Scientist: The target is barstar, the barnase inhibitor, from Roseobacteraceae: MKSLRIDVSDCKYVDDVYGRLLAILDAPEWHGHNLDALWDSITSDINGLLPPYCIEVVGYKDVPEPVSALLSRIKAVFEEAQKDENIRVQLRFG

The starting nanobody, numbered sequentially along its chain, is: QVQLVESGGGLVQAGGSLRLSCAASGSPISNYDVGWYRQAPGKQRELVAAIMIKGRAIYADSVKGRFTLSRDNAKNTVYLQMNSLKPEDTAVYYCNVESPENYWGQGTQVTVSS

In silico complex, binder last:
Amino acid sequence: MKSLRIDVSDCKYVDDVYGRLLAILDAPEWHGHNLDALWDSITSDINGLLPPYCIEVVGYKDVPEPVSALLSRIKAVFEEAQKDENIRVQLRFG
Amino acid sequence: QVQLVESGGGLVQAGGSLRLSCAASGSPISNYDVGWYRQAPGKQRELVAAIMIKGRAIYADSVKGRFTLSRDNAKNTVYLQMNSLKPEDTAVYYCNVESPENYWGQGTQVTVSS
């Protein structure tokens, strides 16, 4: 299983988080910065990073509230994708 | 810009139900992913559920099967139906839209007595 790490400690805005996540996923340039787009891309084979993989998010403890709120939603999206779609994608807070 | 107002909180006995509303103004709620969060005293704010623009809902494990999100774009409102309530569901509930400005409502108190 591929294991990758995202450091979000200097993220100030929600777009900073999407930028880092989409870079690690090797997402297409046209990928939207929203949860619907994220769901679609991790449950299909459009990103360069293909399952199975695990993404570890570090530096999340002192981020601004908008970033913290988004990270919680992103984690829940990955959890649902893993459970409902039987897709080997994981995202964990380190 | 969008403004959010939560309502529907209150005191309820364990096993009871409440329906929370997140009413939006200033912009169509249909443009946003909408989340419900809760915060109990001395605890960190945690995600309860979120509903995406296309209508897919995601839930925290602690509320799956008991809580249901729905969206009524005609009323510019998102609802959180809370069933089989437990004392550990006691918290202030906030709705939030994912946007660059990251708008929050003022919160509505839910208290579940044993």
């Amino acid at each position: 299983m591929k294991s990758l790490r995202i450091d979000v400690s200097d993220c100030k805005y929600v777009d900073d988080v999407y930028g880092r996540l989409l870079a690690i996923l090797d997402a297409p340039e046209w990928h939207g910065h929203n949860l619907d787009a994220l769901w679609d891309s991790i449950t299909s084979d459009i990103n360069g990073l293909l399952p199975p993989y695990c993404i570890e998010v570090v530096g999340y403890k002192d981020v601004p509230e908008p970033v913290s709120a988004l990270l919680s939603r992103i984690k829940a999206v990955f959890e649902e994708a893993q459970k409902d779609e039987n897709i080997r994608v994981q995202l964990r807070f380190g | 810009q969008v403004q959010l107002v939560e309502s529907g909180g209150g005191l309820v006995q364990a096993g009871g139900s409440l329906r929370l509303s997140c009413a939006a103004s200033g912009s169509p709620i249909s443009n946003y992913d909408v989340g419900w969060y809760r915060q109990a005293p001395g605890k960190q704010r945690e995600l309860v559920a979120a509903i995406m623009i296309k209508g897919r809902a995601i839930y925290a494990d602690s509320v799956k099967g008991r809580f249901t999100l729905s969206r009524d774009n005609a009323k510019n409102t998102v609802y959180l139906q809370m069933n089989s309530l437990k004392p550990e569901d006691t918290a202030v509930y906030y709705c939030n839209v994912e946007s660059p400005e990251n708008y929050w409502g003022q919160g509505t108190q839910v208290t579940v007595s044993s």

Colleague: All structures and binding changes here are computational predictions, not experimental observations.

Scientist: Should G35Y/E98L/N102D go into affinity maturation?

Colleague: No, it is predicted to undermine binding. In the parent sequence, binder Glu98 hydrogen-bonds to target Tyr18, binder Asn102 rests on target Pro66, and binder Gly35 grazes target Arg73. Leucine cannot keep that hydrogen bond, and tyrosine may crowd the arginine, but the candidate has no reliable pose to confirm either explanation.

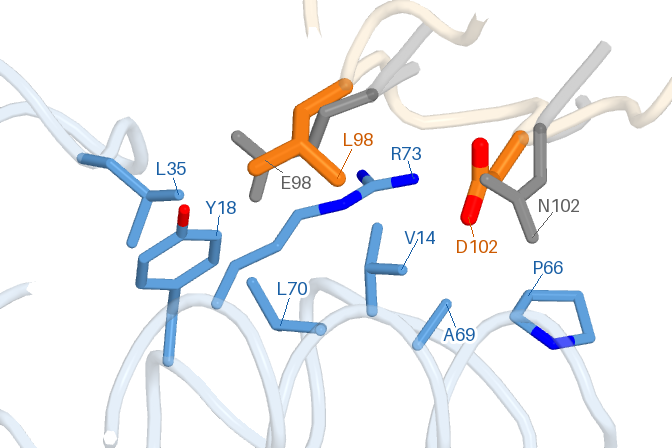
E98L and N102D near target Tyr18, Pro66 and Leu70, with old side chains gray, new ones orange and target residues blue. Each close-up shows one of several predicted models, with close polar atoms joined by dashes; only those that persist from model to model count as bonds in the text.

Scientist: Does I53Y/I58F/N102S sacrifice binding strength?

Colleague: Yes, predicted strength falls. Binder Ile58 lies against target Ala76 and Glu80, where a rigid ring may fit poorly. Binder Ile53 bonds to target Asp36 through its backbone, which tyrosine could also do. With the candidate's placement uncertain, no single replacement takes the blame.

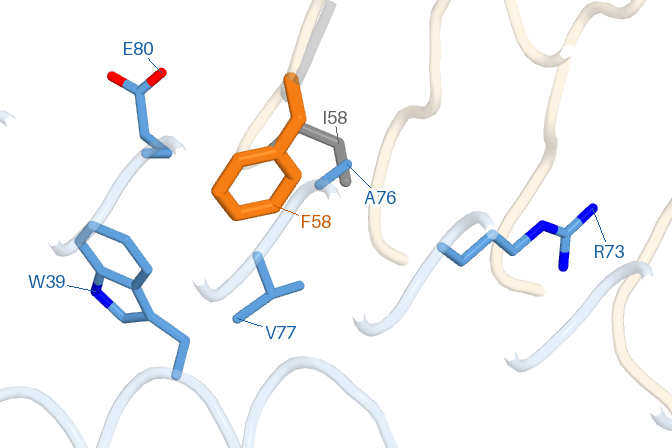
I58F beside target Ala76, Val77 and Glu80.

Scientist: Say what I53L/R56K/Y59W does to the interaction.

Colleague: Nothing notable; the modelled interaction holds. Binder Leu53 keeps the backbone bond to target Asp36. Binder Lys56 stays on target Trp39 and adds a salt bridge to target Glu80, while binder position 59 makes no steady contact either way. Among shifts elsewhere, binder Asp33 loses its bond to the backbone of target Leu35, so gains and losses may cancel. The parent sequence stays.

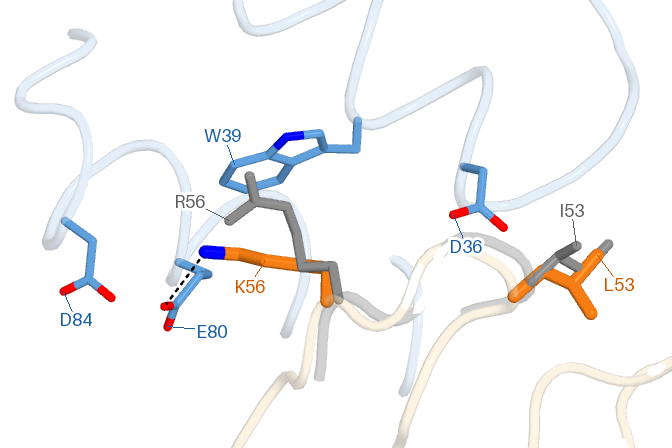
R56K and I53L with target Asp36, Trp39 and Glu80.

Scientist: Should I53L/Y59E go forward?

Colleague: It is optional, since predicted binding is about the same, and it is not adopted. The backbone bond to target Asp36 survives again, and binder Glu59 finds no steady partner. Both positions seem to tolerate some change, even though binder Asp33 loses its bond to target Leu35 and binder Lys64 its bridge to target Glu80.

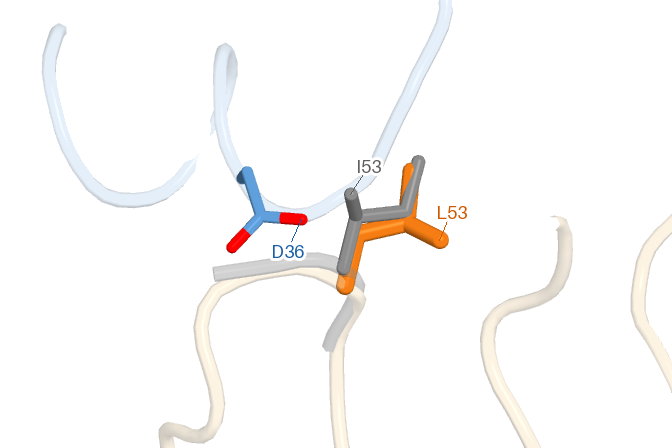
I53L next to target Asp36.

Scientist: Does I53Y/K54P cost binding strength?

Colleague: Yes, binding is expected to weaken. Binder Lys54 makes a backbone hydrogen bond to target Asp36 and a salt bridge to target Asp40. Proline has neither an amide hydrogen nor a charge, which is a plausible cause, though no dependable structure emerges and the tyrosine may contribute.

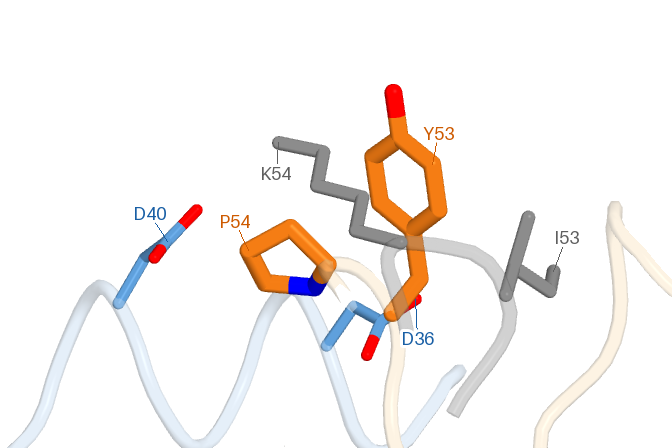
K54P and I53Y near target Asp36 and Asp40.

Scientist: What does E98V/P100R do to the interaction?

Colleague: It tightens the predicted interaction. Binder Val98 gives up glutamate's contacts with target Tyr18 and Leu70 and settles against target Pro66 and Arg73. Binder Pro100 only brushes target Val14, whereas the long, positive arginine reaches target Asp15 for a salt bridge. Either replacement could drive the gain, and both enter the parent sequence.

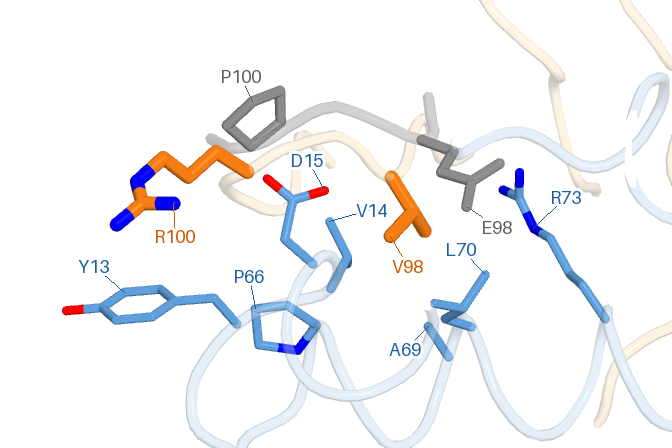
E98V and P100R with target Asp15, Pro66 and Arg73.

Scientist: Does I53K/I58T belong in affinity maturation?

Colleague: No, it is predicted to undermine binding severely. Threonine is smaller and more polar than binder Ile58, so it may cover the target helix at Ala76 less well. Without a credible pose, I cannot separate that from the lysine's effect.

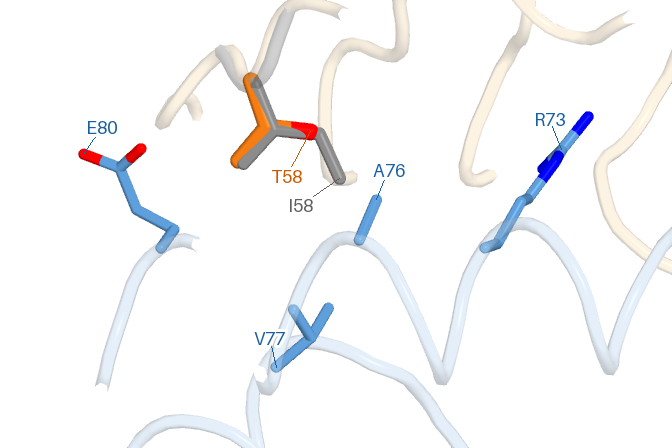
I58T laid onto the earlier pose, near target Ala76, Val77 and Glu80.

Scientist: Does R56W/V98K/R100F sacrifice strength?

Colleague: Yes, a great deal in the prediction. Phenylalanine cannot reproduce binder Arg100's bridge to target Asp15, and binder Lys98 would bring positive charge near target Arg73. Binder Trp56 would also change what meets target Trp39. These are inferences, as the new arrangement is unresolved.

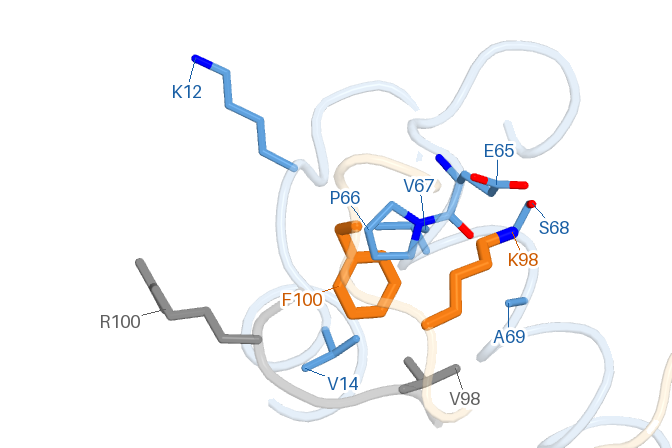
V98K and R100F overlaid on the earlier pose, near target Val14, Glu65 and Pro66.

Scientist: Say what D33T/G35K does to the interaction.

Colleague: It loosens the modelled interaction sharply, leaving no trustworthy pose. Binder Asp33 hydrogen-bonds to the backbone of target Leu35, which threonine may not reach. Replacing binder Gly35 with lysine would also put bulk and like charge beside target Arg73.

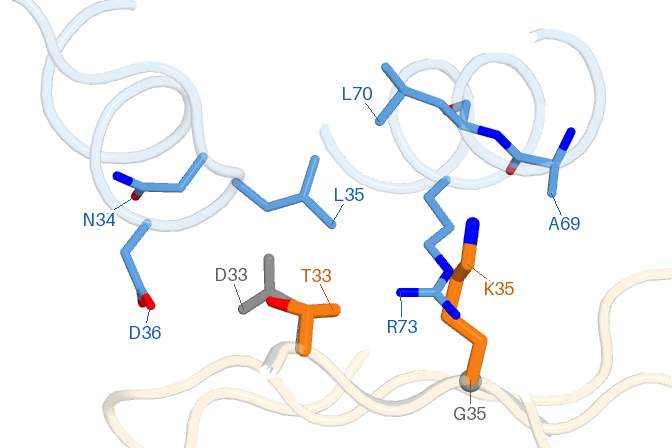
D33T and G35K laid onto the earlier pose, near target Leu35, Asp36 and Arg73.

Scientist: Should D33E/M52F/R56Q go into the maturation round?

Colleague: Yes, it is predicted to boost binding. Binder Glu33 keeps the bond to target Leu35 and, being longer, also touches target Asn34. Binder Phe52 retains methionine's contacts with target Leu35 and Asp36 and extends to target Trp39 and Val77, suggesting that the ring fills a largely hydrophobic patch better. Binder Gln56 still leans on target Trp39. The credit is shared, and all three join the parent sequence.

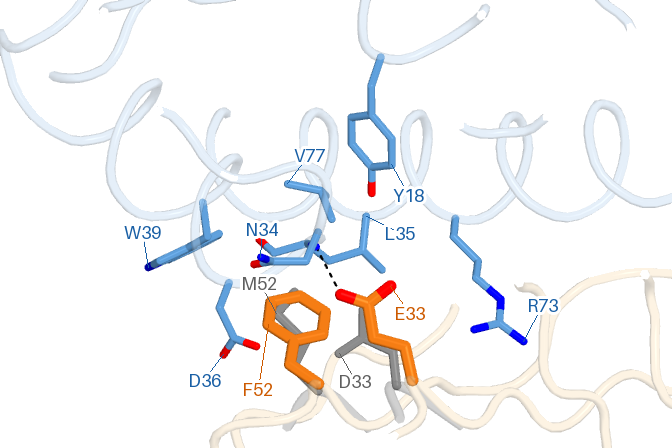
D33E and M52F with target Asn34, Leu35, Trp39 and Val77.

Scientist: Does E33D/V98L/N102D give up binding strength?

Colleague: Yes, computed strength drops steeply. Shortening binder Glu33 may cost its contact with target Asn34, and leucine may fit less well than valine against target Pro66 and Arg73. Binder Asn102 now bonds to the backbone of target Glu65, whose charge could repel aspartate. The candidate's own contacts cannot be assigned.

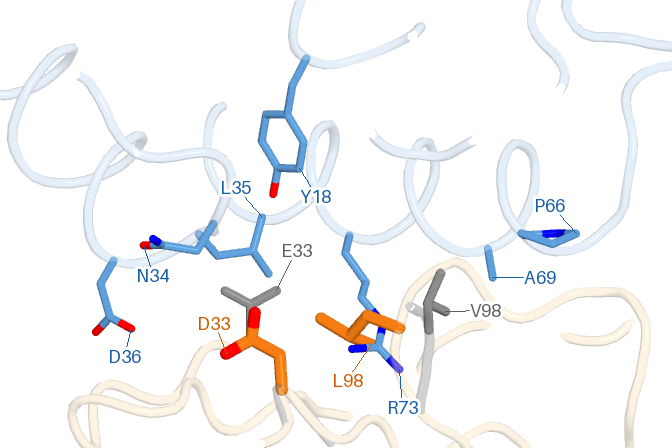
E33D and V98L overlaid on the earlier pose, near target Asn34, Leu35, Pro66 and Arg73.

Scientist: How does V34I/I58R/S99L affect the interaction?

Colleague: It is expected to loosen it greatly. Binder Ile58 covers target Ala76, Val77 and Glu80, a partly nonpolar surface that may suit arginine poorly despite the acid. Binder Val34 and Ser99 only skim target Arg73 and Val14, respectively, and no firm pose shows whether larger side chains fit there.

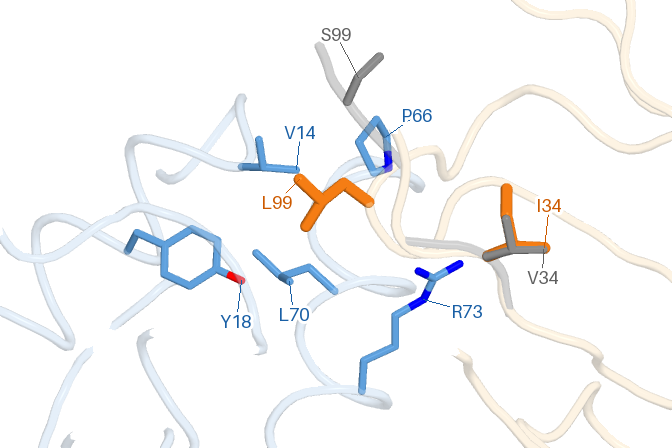
S99L and V34I laid onto the earlier pose, near target Val14, Tyr18 and Arg73.

Scientist: Should F52Y/S99K be taken forward?

Colleague: No, it badly undermines predicted binding. A hydroxyl on binder Phe52 might be buried without a partner near target Leu35, Trp39 and Val77, while binder Lys99 would place a charge near nonpolar target Val14. The geometry is too uncertain to choose between them.

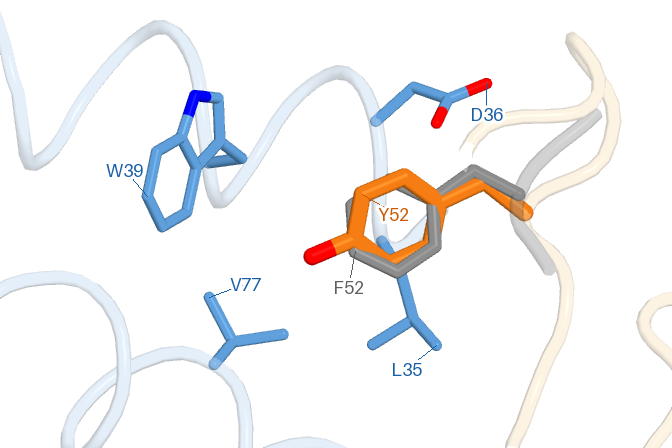
F52Y among target Leu35, Asp36, Trp39 and Val77.

Scientist: Does E33D/Q56K/N102D sacrifice strength?

Colleague: Yes, modelled binding weakens. Binder Asp33 still touches target Leu35 but lacks glutamate's hydrogen bonds and its contact with target Asn34. Binder Asp102 loses the bond to target Glu65 and sets a negative charge beside it. Binder Lys56 remains on target Trp39, so the two aspartates look the likelier causes.

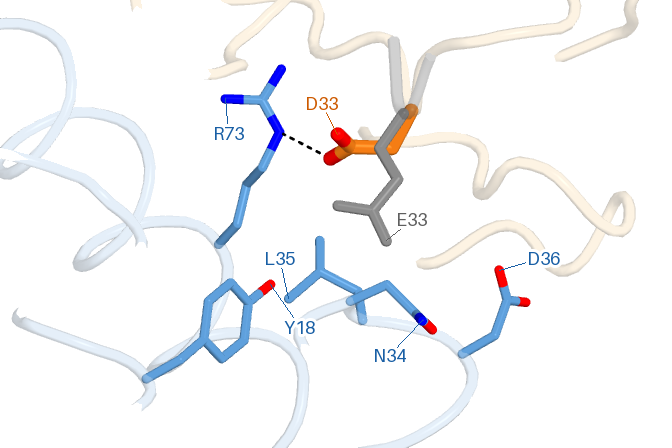
E33D near target Asn34, Leu35, Asp36 and Arg73.

Scientist: Tell me what E33W/I58N does to the interaction.

Colleague: It loosens it drastically in the prediction, and the binder cannot be placed reliably. Tryptophan is bulky and cannot accept binder Glu33's hydrogen bond from target Leu35. Asparagine would offer a polar amide to nonpolar target Ala76 and Val77. Either could hurt.

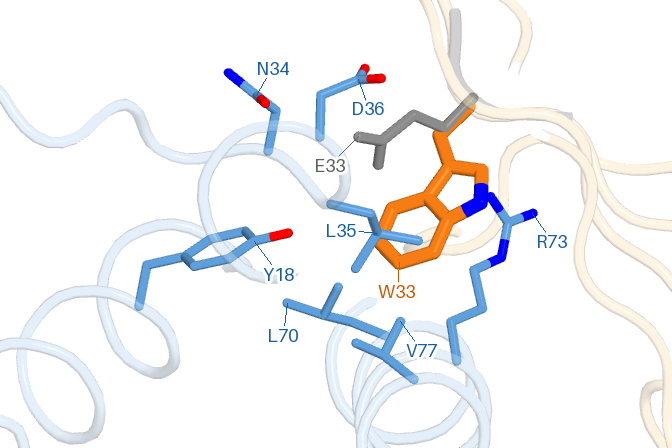
E33W overlaid on the earlier pose, near target Asn34, Leu35 and Arg73.

Scientist: Should G35L/I58F/S99M enter affinity maturation?

Colleague: No, binding is expected to suffer heavily. Each replacement adds bulk: binder position 35 near target Arg73, position 58 against target Ala76 and Val77, and position 99 near target Val14. Crowding is a reasonable guess, though there is no convincing structure to check it against.

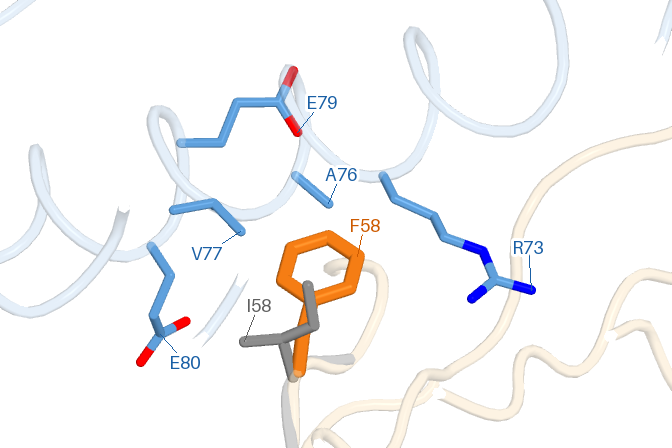
I58F laid onto the earlier pose, beside target Ala76, Val77 and Glu80.

Scientist: Does K54R/V98P/R100Q sacrifice binding strength?

Colleague: No, predicted strength is preserved. Binder Arg54 keeps the backbone bond to target Asp36 and adds salt bridges to it and to target Asp40. Binder Arg100 by now only grazes target Tyr13 and Pro66, while glutamine rests on that tyrosine and bonds to target Asp15. However, binder Pro98 loses contact with target Pro66, and binder Tyr37 loses its bond to target Ser72. The added contacts bring no clear net gain, so the parent sequence stands.

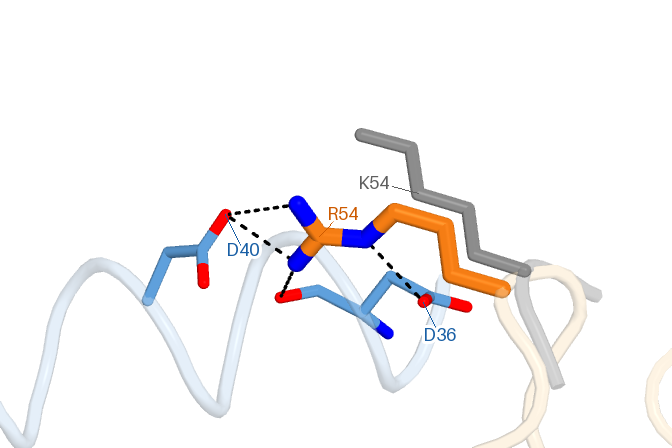
K54R with target Asp36 and Asp40.

Scientist: Say what N96Y/V98E/N102G does to the interaction.

Colleague: It tightens the computed interaction. Binder Tyr96 trades asparagine's hydrogen bonds to target Arg73 for packing against that residue and target Ala69. Binder Glu98 touches target Val14 and forms a salt bridge to target Arg73, which the starting glutamate does not, so its surroundings seem to matter. Binder Gly102 gives up the contacts with target Glu65. Elsewhere, target Arg73 meets binder Ala50 but loses its bond to the backbone of binder Glu33. Better enclosure of that arginine may explain the gain, and the three replacements are kept together.

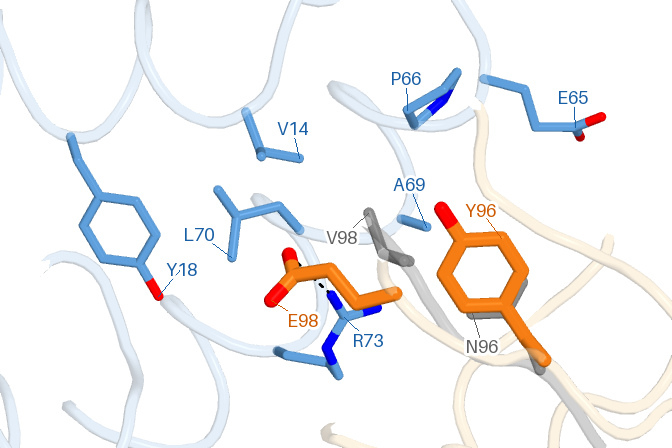
V98E and N96Y with target Val14, Ala69 and Arg73.

Scientist: Which candidate is best overall?

Colleague: That one, which carries D33E/M52F/R56Q/N96Y/P100R/N102G relative to the start. It is predicted to bind far better than the starting nanobody, with moderate confidence in its interface: QVQLVESGGGLVQAGGSLRLSCAASGSPISNYEVGWYRQAPGKQRELVAAIFIKGQAIYADSVKGRFTLSRDNAKNTVYLQMNSLKPEDTAVYYCYVESREGYWGQGTQVTVSS

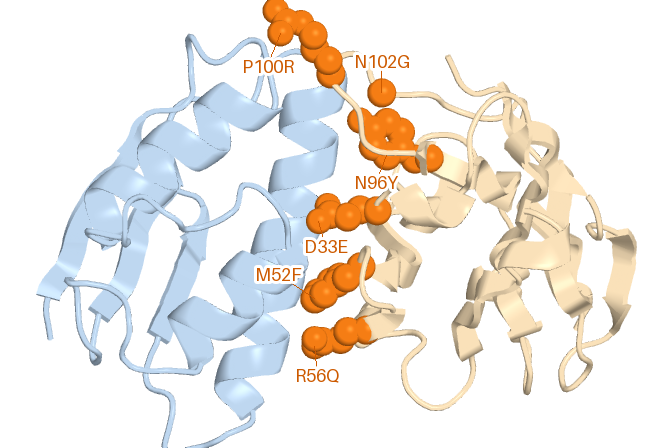
The final complex, with the target pale blue, the binder pale orange and side chains that differ from the start as orange spheres.

Scientist: What does this target want from a binder?

Colleague: The predictions favor surrounding target Arg73 with aromatic and acidic partners, here binder Tyr37, Tyr96 and Glu98. Around target Leu35, they favor a long acid at binder position 33 to reach the backbone and a nonpolar ring at 52. Binder Ile58 suits target Ala76 and Val77, while the backbone at binder positions 53 and 54 holds target Asp36. The framework contributes too, with binder Arg45, Asp61 and Lys64 pairing with target Glu65, Lys83 and Glu80, respectively. Binder positions 56, 59 and 100 appear to allow some variety.

The predictions argue against enlarging binder Gly35 or Ser99, making position 58 polar or aromatic, and placing tyrosine at 52 or 53, proline at 54 or aspartate at 102. Every candidate combines replacements, so each of these preferences remains an inference.